The starting design is a 65-residue minibinder, two helices followed by a looping tail, and the model finds no settled way for it to sit on its target, a C-type lectin from crabs (Eubrachyura). All structures and binding effects here are computed, so experiments might show something different.

Target: MRGIAALAVASVAVGLASGQTRACQNGFVEVGGECLAFLASYGTWDNQLQSCTMVGGSLAKVTGDLHNAVYQHIIDSELTDKCFWIGGSDRLVEGQWKWENDQTDIPLGGPHWDPCEPEPEGGSSENYLAICPSMYYYKDYPGSSLHYAICQIF

Starting design: QSEEEEERLEAIERFIEILEEQLEELLEDPGDEENQRIIEAIIEQIILLTYLKENGYSPRGLIFQ

This is the structural model for those sequences.
């Protein structure tokens, strides 16, 4: 049931209180060596992307070791009942998933995509990535779905 | 203060205006359960953006801790 075990990644050298994170700007917090913010409102993918730009970032590129660090942060922060939009889409070329911030490819299959589903499904109508309970694997959704969001300052 | 800050504040105001227009359209047909969810989401985003405009990038109330 509980998903990905917390893998040891680069730990943040921070103090004990939540206000002791290292110098991420604009109120962002350090997660897995990156500066992230978990927005307290939800919306469509487009509206959440715009909200991220208004706080100085973009939708997060949750890949590599960062994916496990984000998962652990969601658990530690008791956000496990929420879905979060992230910055992946295949809106330009169906089936070719890319990160919005830098247009780099998102490989299909494990370890980031749910191994129990032949994702991505939905074809041309589910063009955007979110991560959701309980395992927080990548899953594709219509852009009109309402989710919270993870922003990142790159 | 700076030119970049003024441009950012103007962008926030413009986004709020767009969201307010979306909200007005949804309120013309408010009985749908799906419309109510979207209305709620838009109201929360406007509150977030208004707080940003008035307080800069303060994290209070805008992000989960």

Each variant is made from the best design so far, called the baseline, and compared with it. Mutations always refer to the binder.

L48A shortens a leucine in the second helix, whose contacts are unknown without a reliable pose. Introduced into the starting design, it produces a predicted gain in binding and becomes the baseline. The new alanine makes no lasting contact with the target, so the benefit may come from removing bulk that hindered docking.

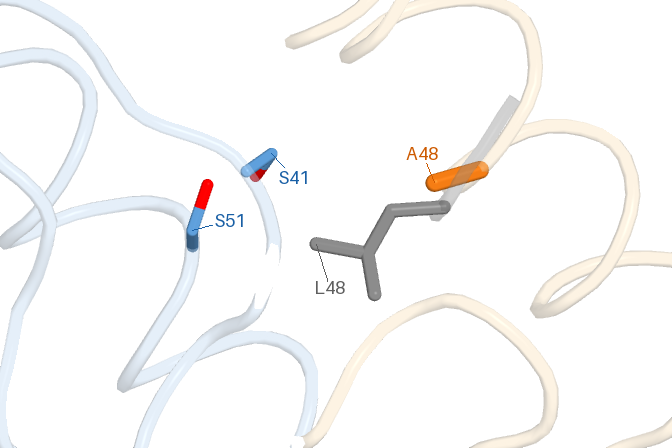
L48A near target S41 and S51, with the old side chain gray, the new one orange and target residues blue. These views use one predicted model apiece and draw its polar contacts as dashes; the discussion ignores those that don't recur across predictions.

L62D puts a charge in the tail, where the leucine's backbone hydrogen-bonds to that of target A40. If we introduce it, we see far looser predicted binding, and the binder no longer settles in place. Aspartate has the same backbone groups, so the side chain probably matters for holding them in position.

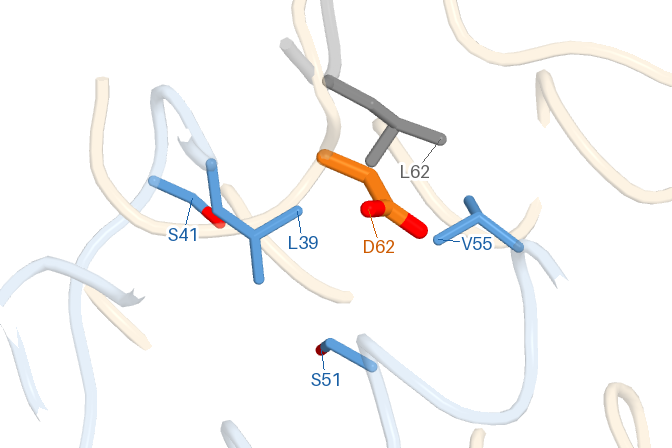
L62D, overlaid on the baseline pose, near target L39, S41, S51 and V55.

I12L/F15L alters the first helix, where I12 rests against target M54 and F15 lies across target N47, Q50 and S51. This variant is predicted to lose much of its affinity, and its placement becomes uncertain. Both positions stay hydrophobic, which suggests that shape matters, though either mutation could be responsible.

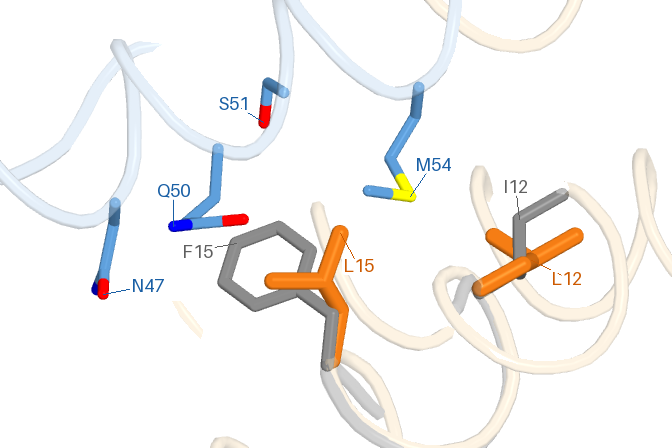
I12L/F15L, overlaid on the baseline pose, near target N47, Q50, S51 and M54.

I63W/F64E changes neighbors in the tail. I63 touches target A37, while F64 pairs its backbone with target F38 and nestles among target F38, L39, A40, L79, K82 and Y148. With these mutations, the modelled binder holds the target far less firmly and has no reliable pose. Burying glutamate in that largely nonpolar patch is probably costly, and tryptophan may also be too large.

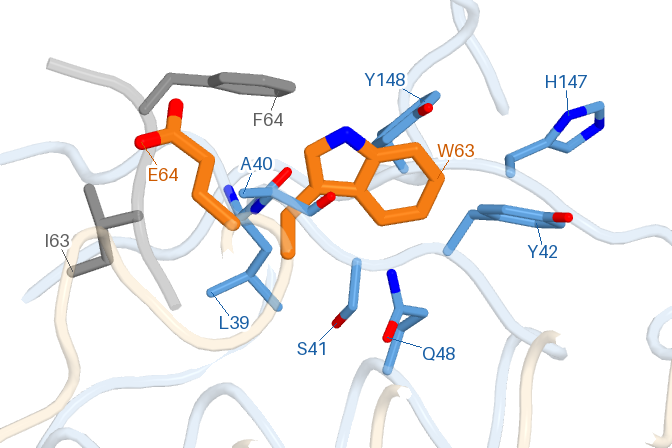
I63W/F64E, overlaid on the baseline pose, near target L39, A40, Y42 and Y148.

L62V places a smaller hydrophobic residue at the backbone link to target A40. It produces a large loss in predicted binding, leaving no clear docking position. Since valine and aspartate both fail, this position seems to need something of leucine's length or shape as well as its nonpolar character.

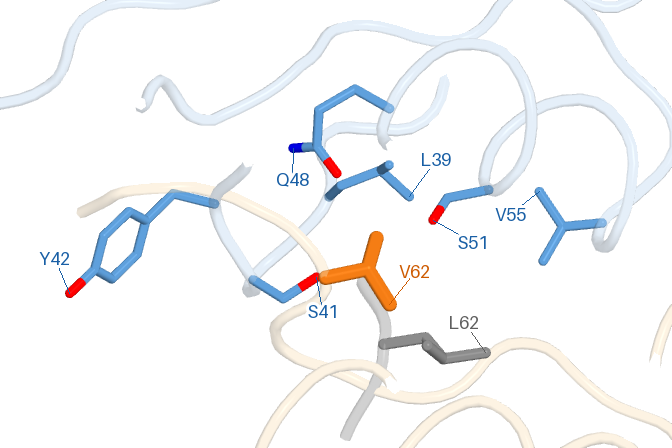
L62V, overlaid on the baseline pose, near target L39, S41, S51 and V55.

I63L moves a branch in the side chain that touches target A37. If we introduce it, the model shows far looser binding and an unsettled pose. Isoleucine branches at its beta carbon, which favors an extended backbone, so leucine may support the tail's pairing with the target less well.

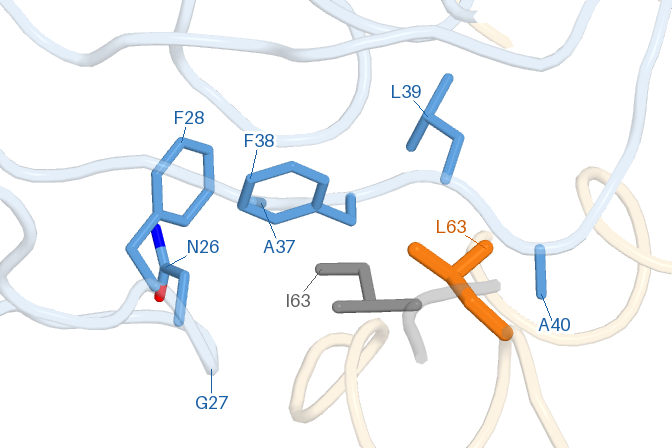
I63L, overlaid on the baseline pose, near target G27, A37 and F38.

R37Q/Q65K replaces a second-helix arginine that grazes target Y42 and L146, along with the terminal glutamine, which hydrogen-bonds to the backbone of target G27. The variant is expected to lose a great deal of affinity, and cannot be placed with confidence. Losing that hydrogen bond or moving a positive charge could each contribute.

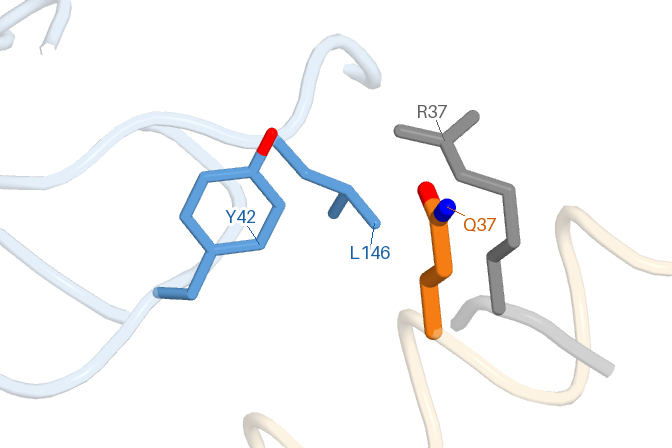
R37Q near target Y42 and L146.

R37Q alone changes the same lightly touching arginine and keeps the binder's Q65. With it, the binder is predicted to hold the target about as firmly, and the baseline stays. Glutamine brushes target Y42 and L146 much as arginine did, which points to Q65K as the likely trouble in the previous pair.

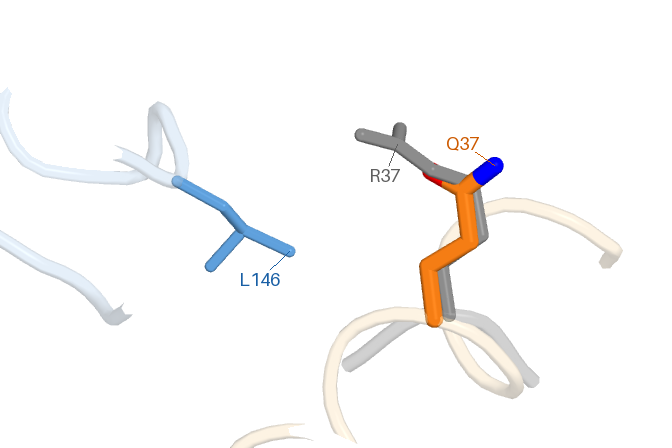
R37Q beside target L146.

F15I/I38V trims both helices, at the ring lying on target N47, Q50 and S51 and at the isoleucine against target L146. Introduced into the baseline, it produces a large computed loss in binding, with no dependable pose. The smaller side chains may leave gaps, but their effects cannot be separated.

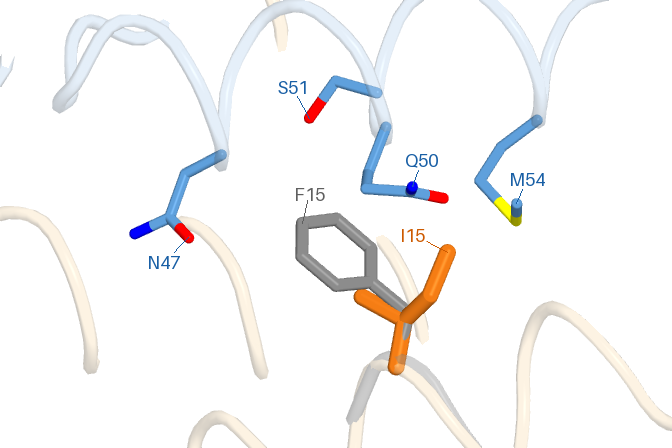
F15I, overlaid on the baseline pose, near target N47, Q50, S51 and M54.

R37E/I63V reverses the charge beside target Y42 and L146 and shortens the tail residue on target A37. If we introduce the pair, we see tighter predicted binding, and both mutations join the baseline. Binder E37 now rests against target L146, and V63 against target G27 and F38. Binder P59 gains contact with target F28 and V55, while binder Y57 leaves target N26. Valine keeps the beta branch that leucine and tryptophan lack and may let the tail reseat, though neither mutation can be credited alone.

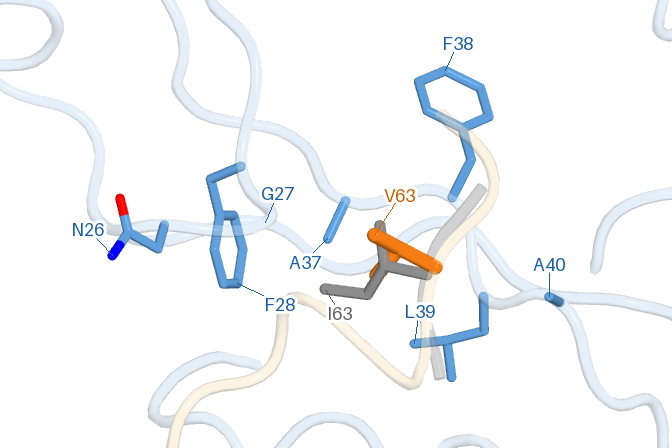
I63V near target G27, F28, A37 and F38.

F15Y/Q22Y adds a hydroxyl to the ring covering target N47, Q50, S51 and M54, and replaces a first-helix glutamine that hydrogen-bonds to target N47. The variant is predicted to lose affinity sharply, along with its defined pose. Either tyrosine could crowd the target helix, and the glutamine's bond may be missed.

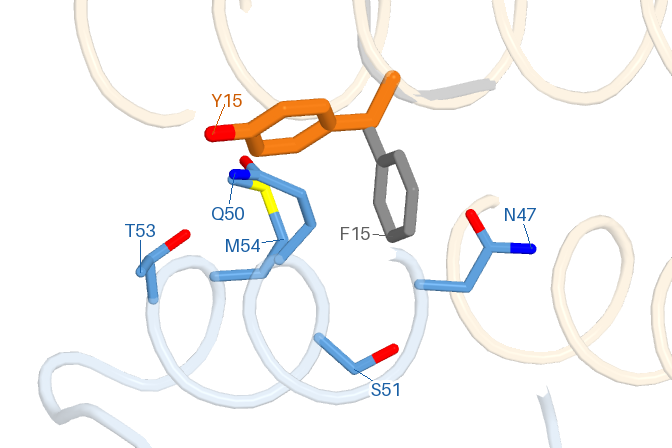
F15Y, overlaid on the baseline pose, near target N47, Q50, S51 and M54.

Q45E/V63A puts a charge on a second-helix residue that hydrogen-bonds to target Q48 and S51, and shrinks the valine on target G27 and F38. With both, the modelled binder holds far less firmly and finds no consistent position. Glutamate cannot donate hydrogen bonds as the amide does, and alanine gives up the beta branch, so either may be to blame.

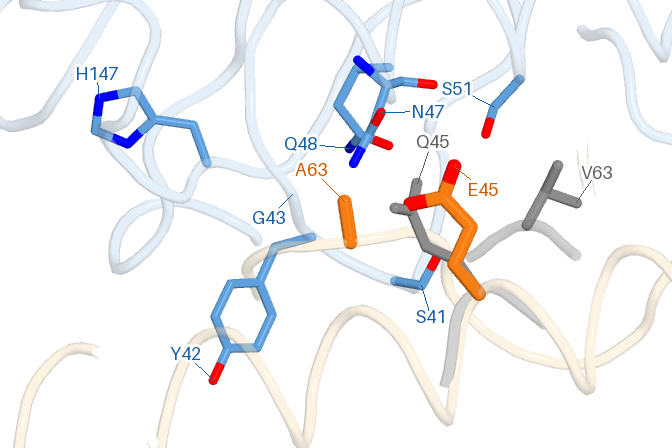
Q45E/V63A, overlaid on the baseline pose, near target S41, N47, Q48 and S51.

Q22H/P59S changes the hydrogen-bond partner of target N47 and the tail proline lying against target N26, G27, F28 and V55. The pair produces a steep loss in predicted binding, and the docking becomes unclear. Histidine may not reproduce glutamine's reach, or serine may loosen the tail.

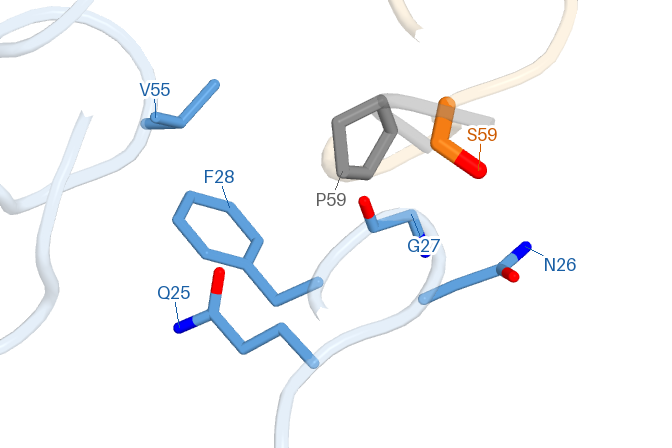
P59S near target N26, G27, F28 and V55.

A41I enlarges a second-helix alanine that sits against target Y42 and L146. If we introduce it, we see far looser computed binding and no trustworthy pose. The helix probably passes too close to the target here to fit a bulky, branched side chain.

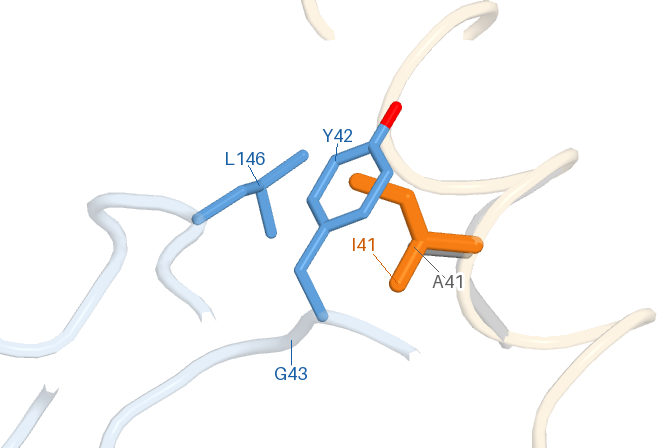
A41I, overlaid on the baseline pose, near target Y42, G43 and L146.

F15W/L52I enlarges the ring on target N47, Q50, S51 and M54 and reshapes a second-helix leucine touching target M54 and V55. The variant is expected to lose much of its affinity, and its position is unresolved. Both residues meet the same target helix, where either change could spoil a close fit.

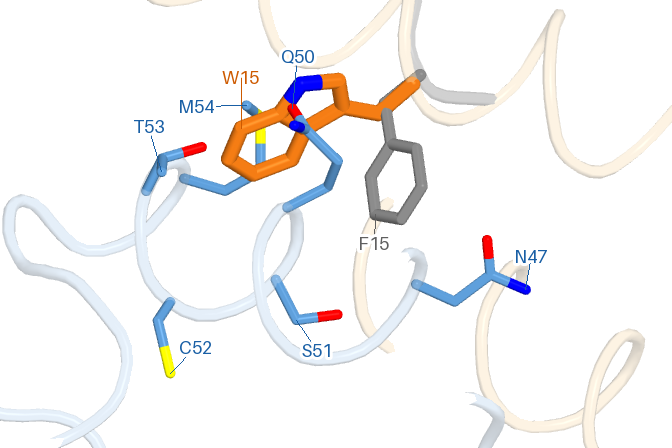
F15W, overlaid on the baseline pose, near target N47, Q50, S51 and M54.

P59D exchanges the proline against target N26, G27, F28 and V55 for an acid. With it, the binder is predicted to hold about as firmly, so the baseline is unchanged. Aspartate only skims target N26 and G27, and target V55 gains contact with binder Y57 while losing binder L52. Proline therefore seems dispensable, which casts suspicion on Q22H in the earlier pair, although serine need not behave like aspartate.

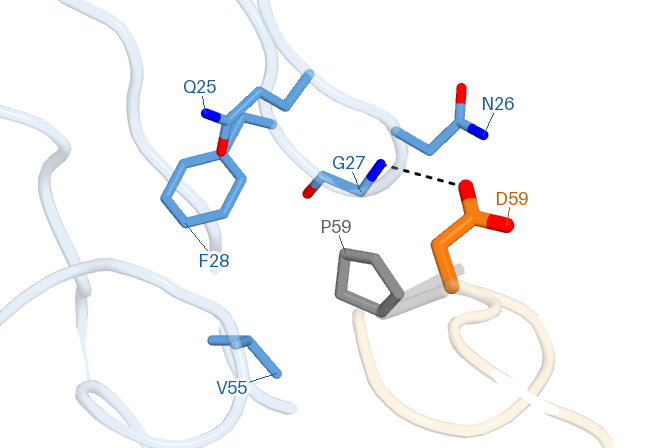
P59D near target N26, G27, F28 and V55.

F15S/A41I removes the ring from target N47, Q50, S51 and M54 and again enlarges the alanine on target Y42 and L146. It produces a large predicted loss in binding, with no settled arrangement. A41I was enough to do this alone, so we learn little about the serine.

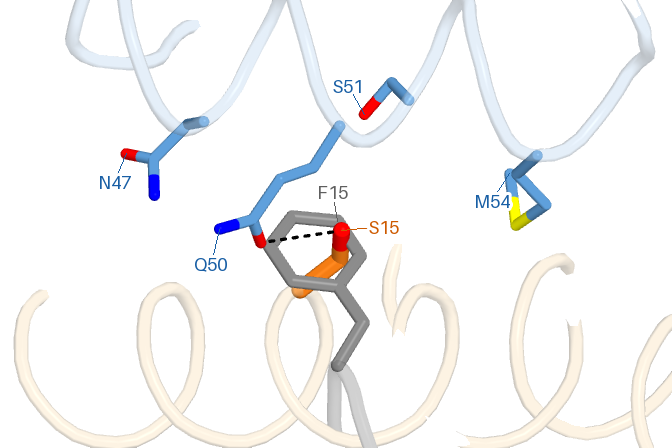
F15S near target N47, Q50, S51 and M54.

E40K/S58D reverses a second-helix charge that has no regular target contact and adds an acid where the tail grazes target N26. If we introduce them, we see far tighter predicted binding, and both enter the baseline. Binder K40 still has no steady partner, D58 still just brushes target N26, and binder P59 loses its contact with target F28. These contacts do not explain the gain, which might reflect longer-range electrostatics or a better-organized binder.

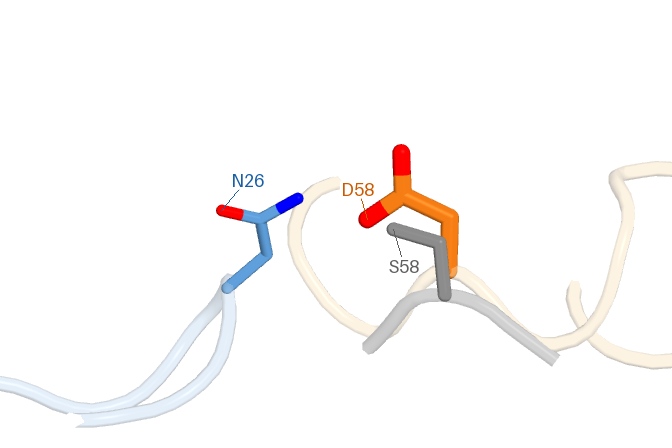
S58D beside target N26.

Q45L/Y57G replaces the glutamine bonded to target Q48 and S51 and strips the side chain from a tail tyrosine with no persistent contact. The variant is predicted to keep roughly the baseline's affinity and is not carried forward. Leucine lightly touches target S41, N47 and S51, glycine finds no steady partner, and binder E37 no longer rests on target L146. The glutamine's hydrogen bonds appear replaceable, so Q45E/V63A more likely suffered from the added charge or the lost valine.

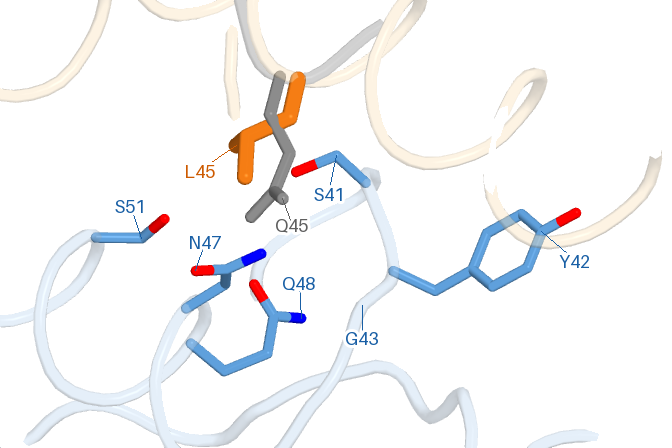
Q45L near target S41, N47, Q48 and S51.

The best design overall carries R37E/E40K/L48A/S58D/I63V. It is predicted to bind far better than the start, with a confidently modelled interface.

Final design: QSEEEEERLEAIERFIEILEEQLEELLEDPGDEENQEIIKAIIEQIIALTYLKENGYDPRGLVFQ

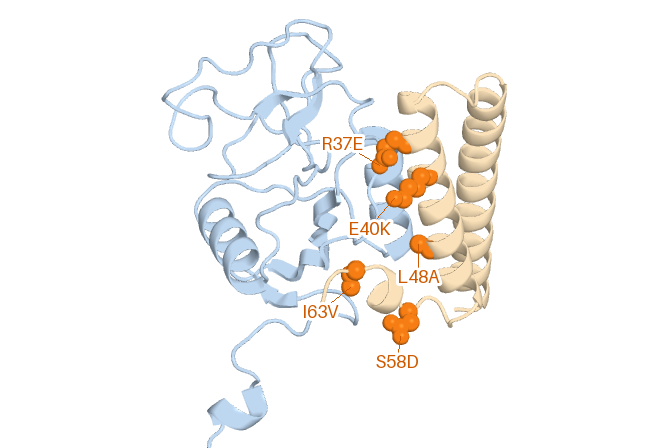
The final complex, with the target pale blue, the binder pale orange and side chains that differ from the start as orange spheres.

Against this lectin, the predictions favor a tail that pairs its backbone with target F38 and A40. They prefer leucine at binder position 62, a beta-branched valine or isoleucine at 63, and a design that keeps F64 in the patch around target L39, L79 and Y148. On the target helix, they favor nonpolar cover for M54 from binder A11, I12, F15, L49 and L52, with binder Q22 hydrogen-bonding to target N47. Every variant replacing F15 or Q22 fares badly, though always alongside another mutation. Binder E37, I38 and a small A41 cover target Y42 and L146, with E37 also hydrogen-bonding to that tyrosine in the final model.

The predictions leave some freedom at binder positions 37, 45 and 59, and favor K40 and D58 as a pair despite their scant contact. They argue against bulk at binder positions 41 and 48, probably against lysine at 65, and against assuming that one hydrophobic side chain can stand in for another in the tail.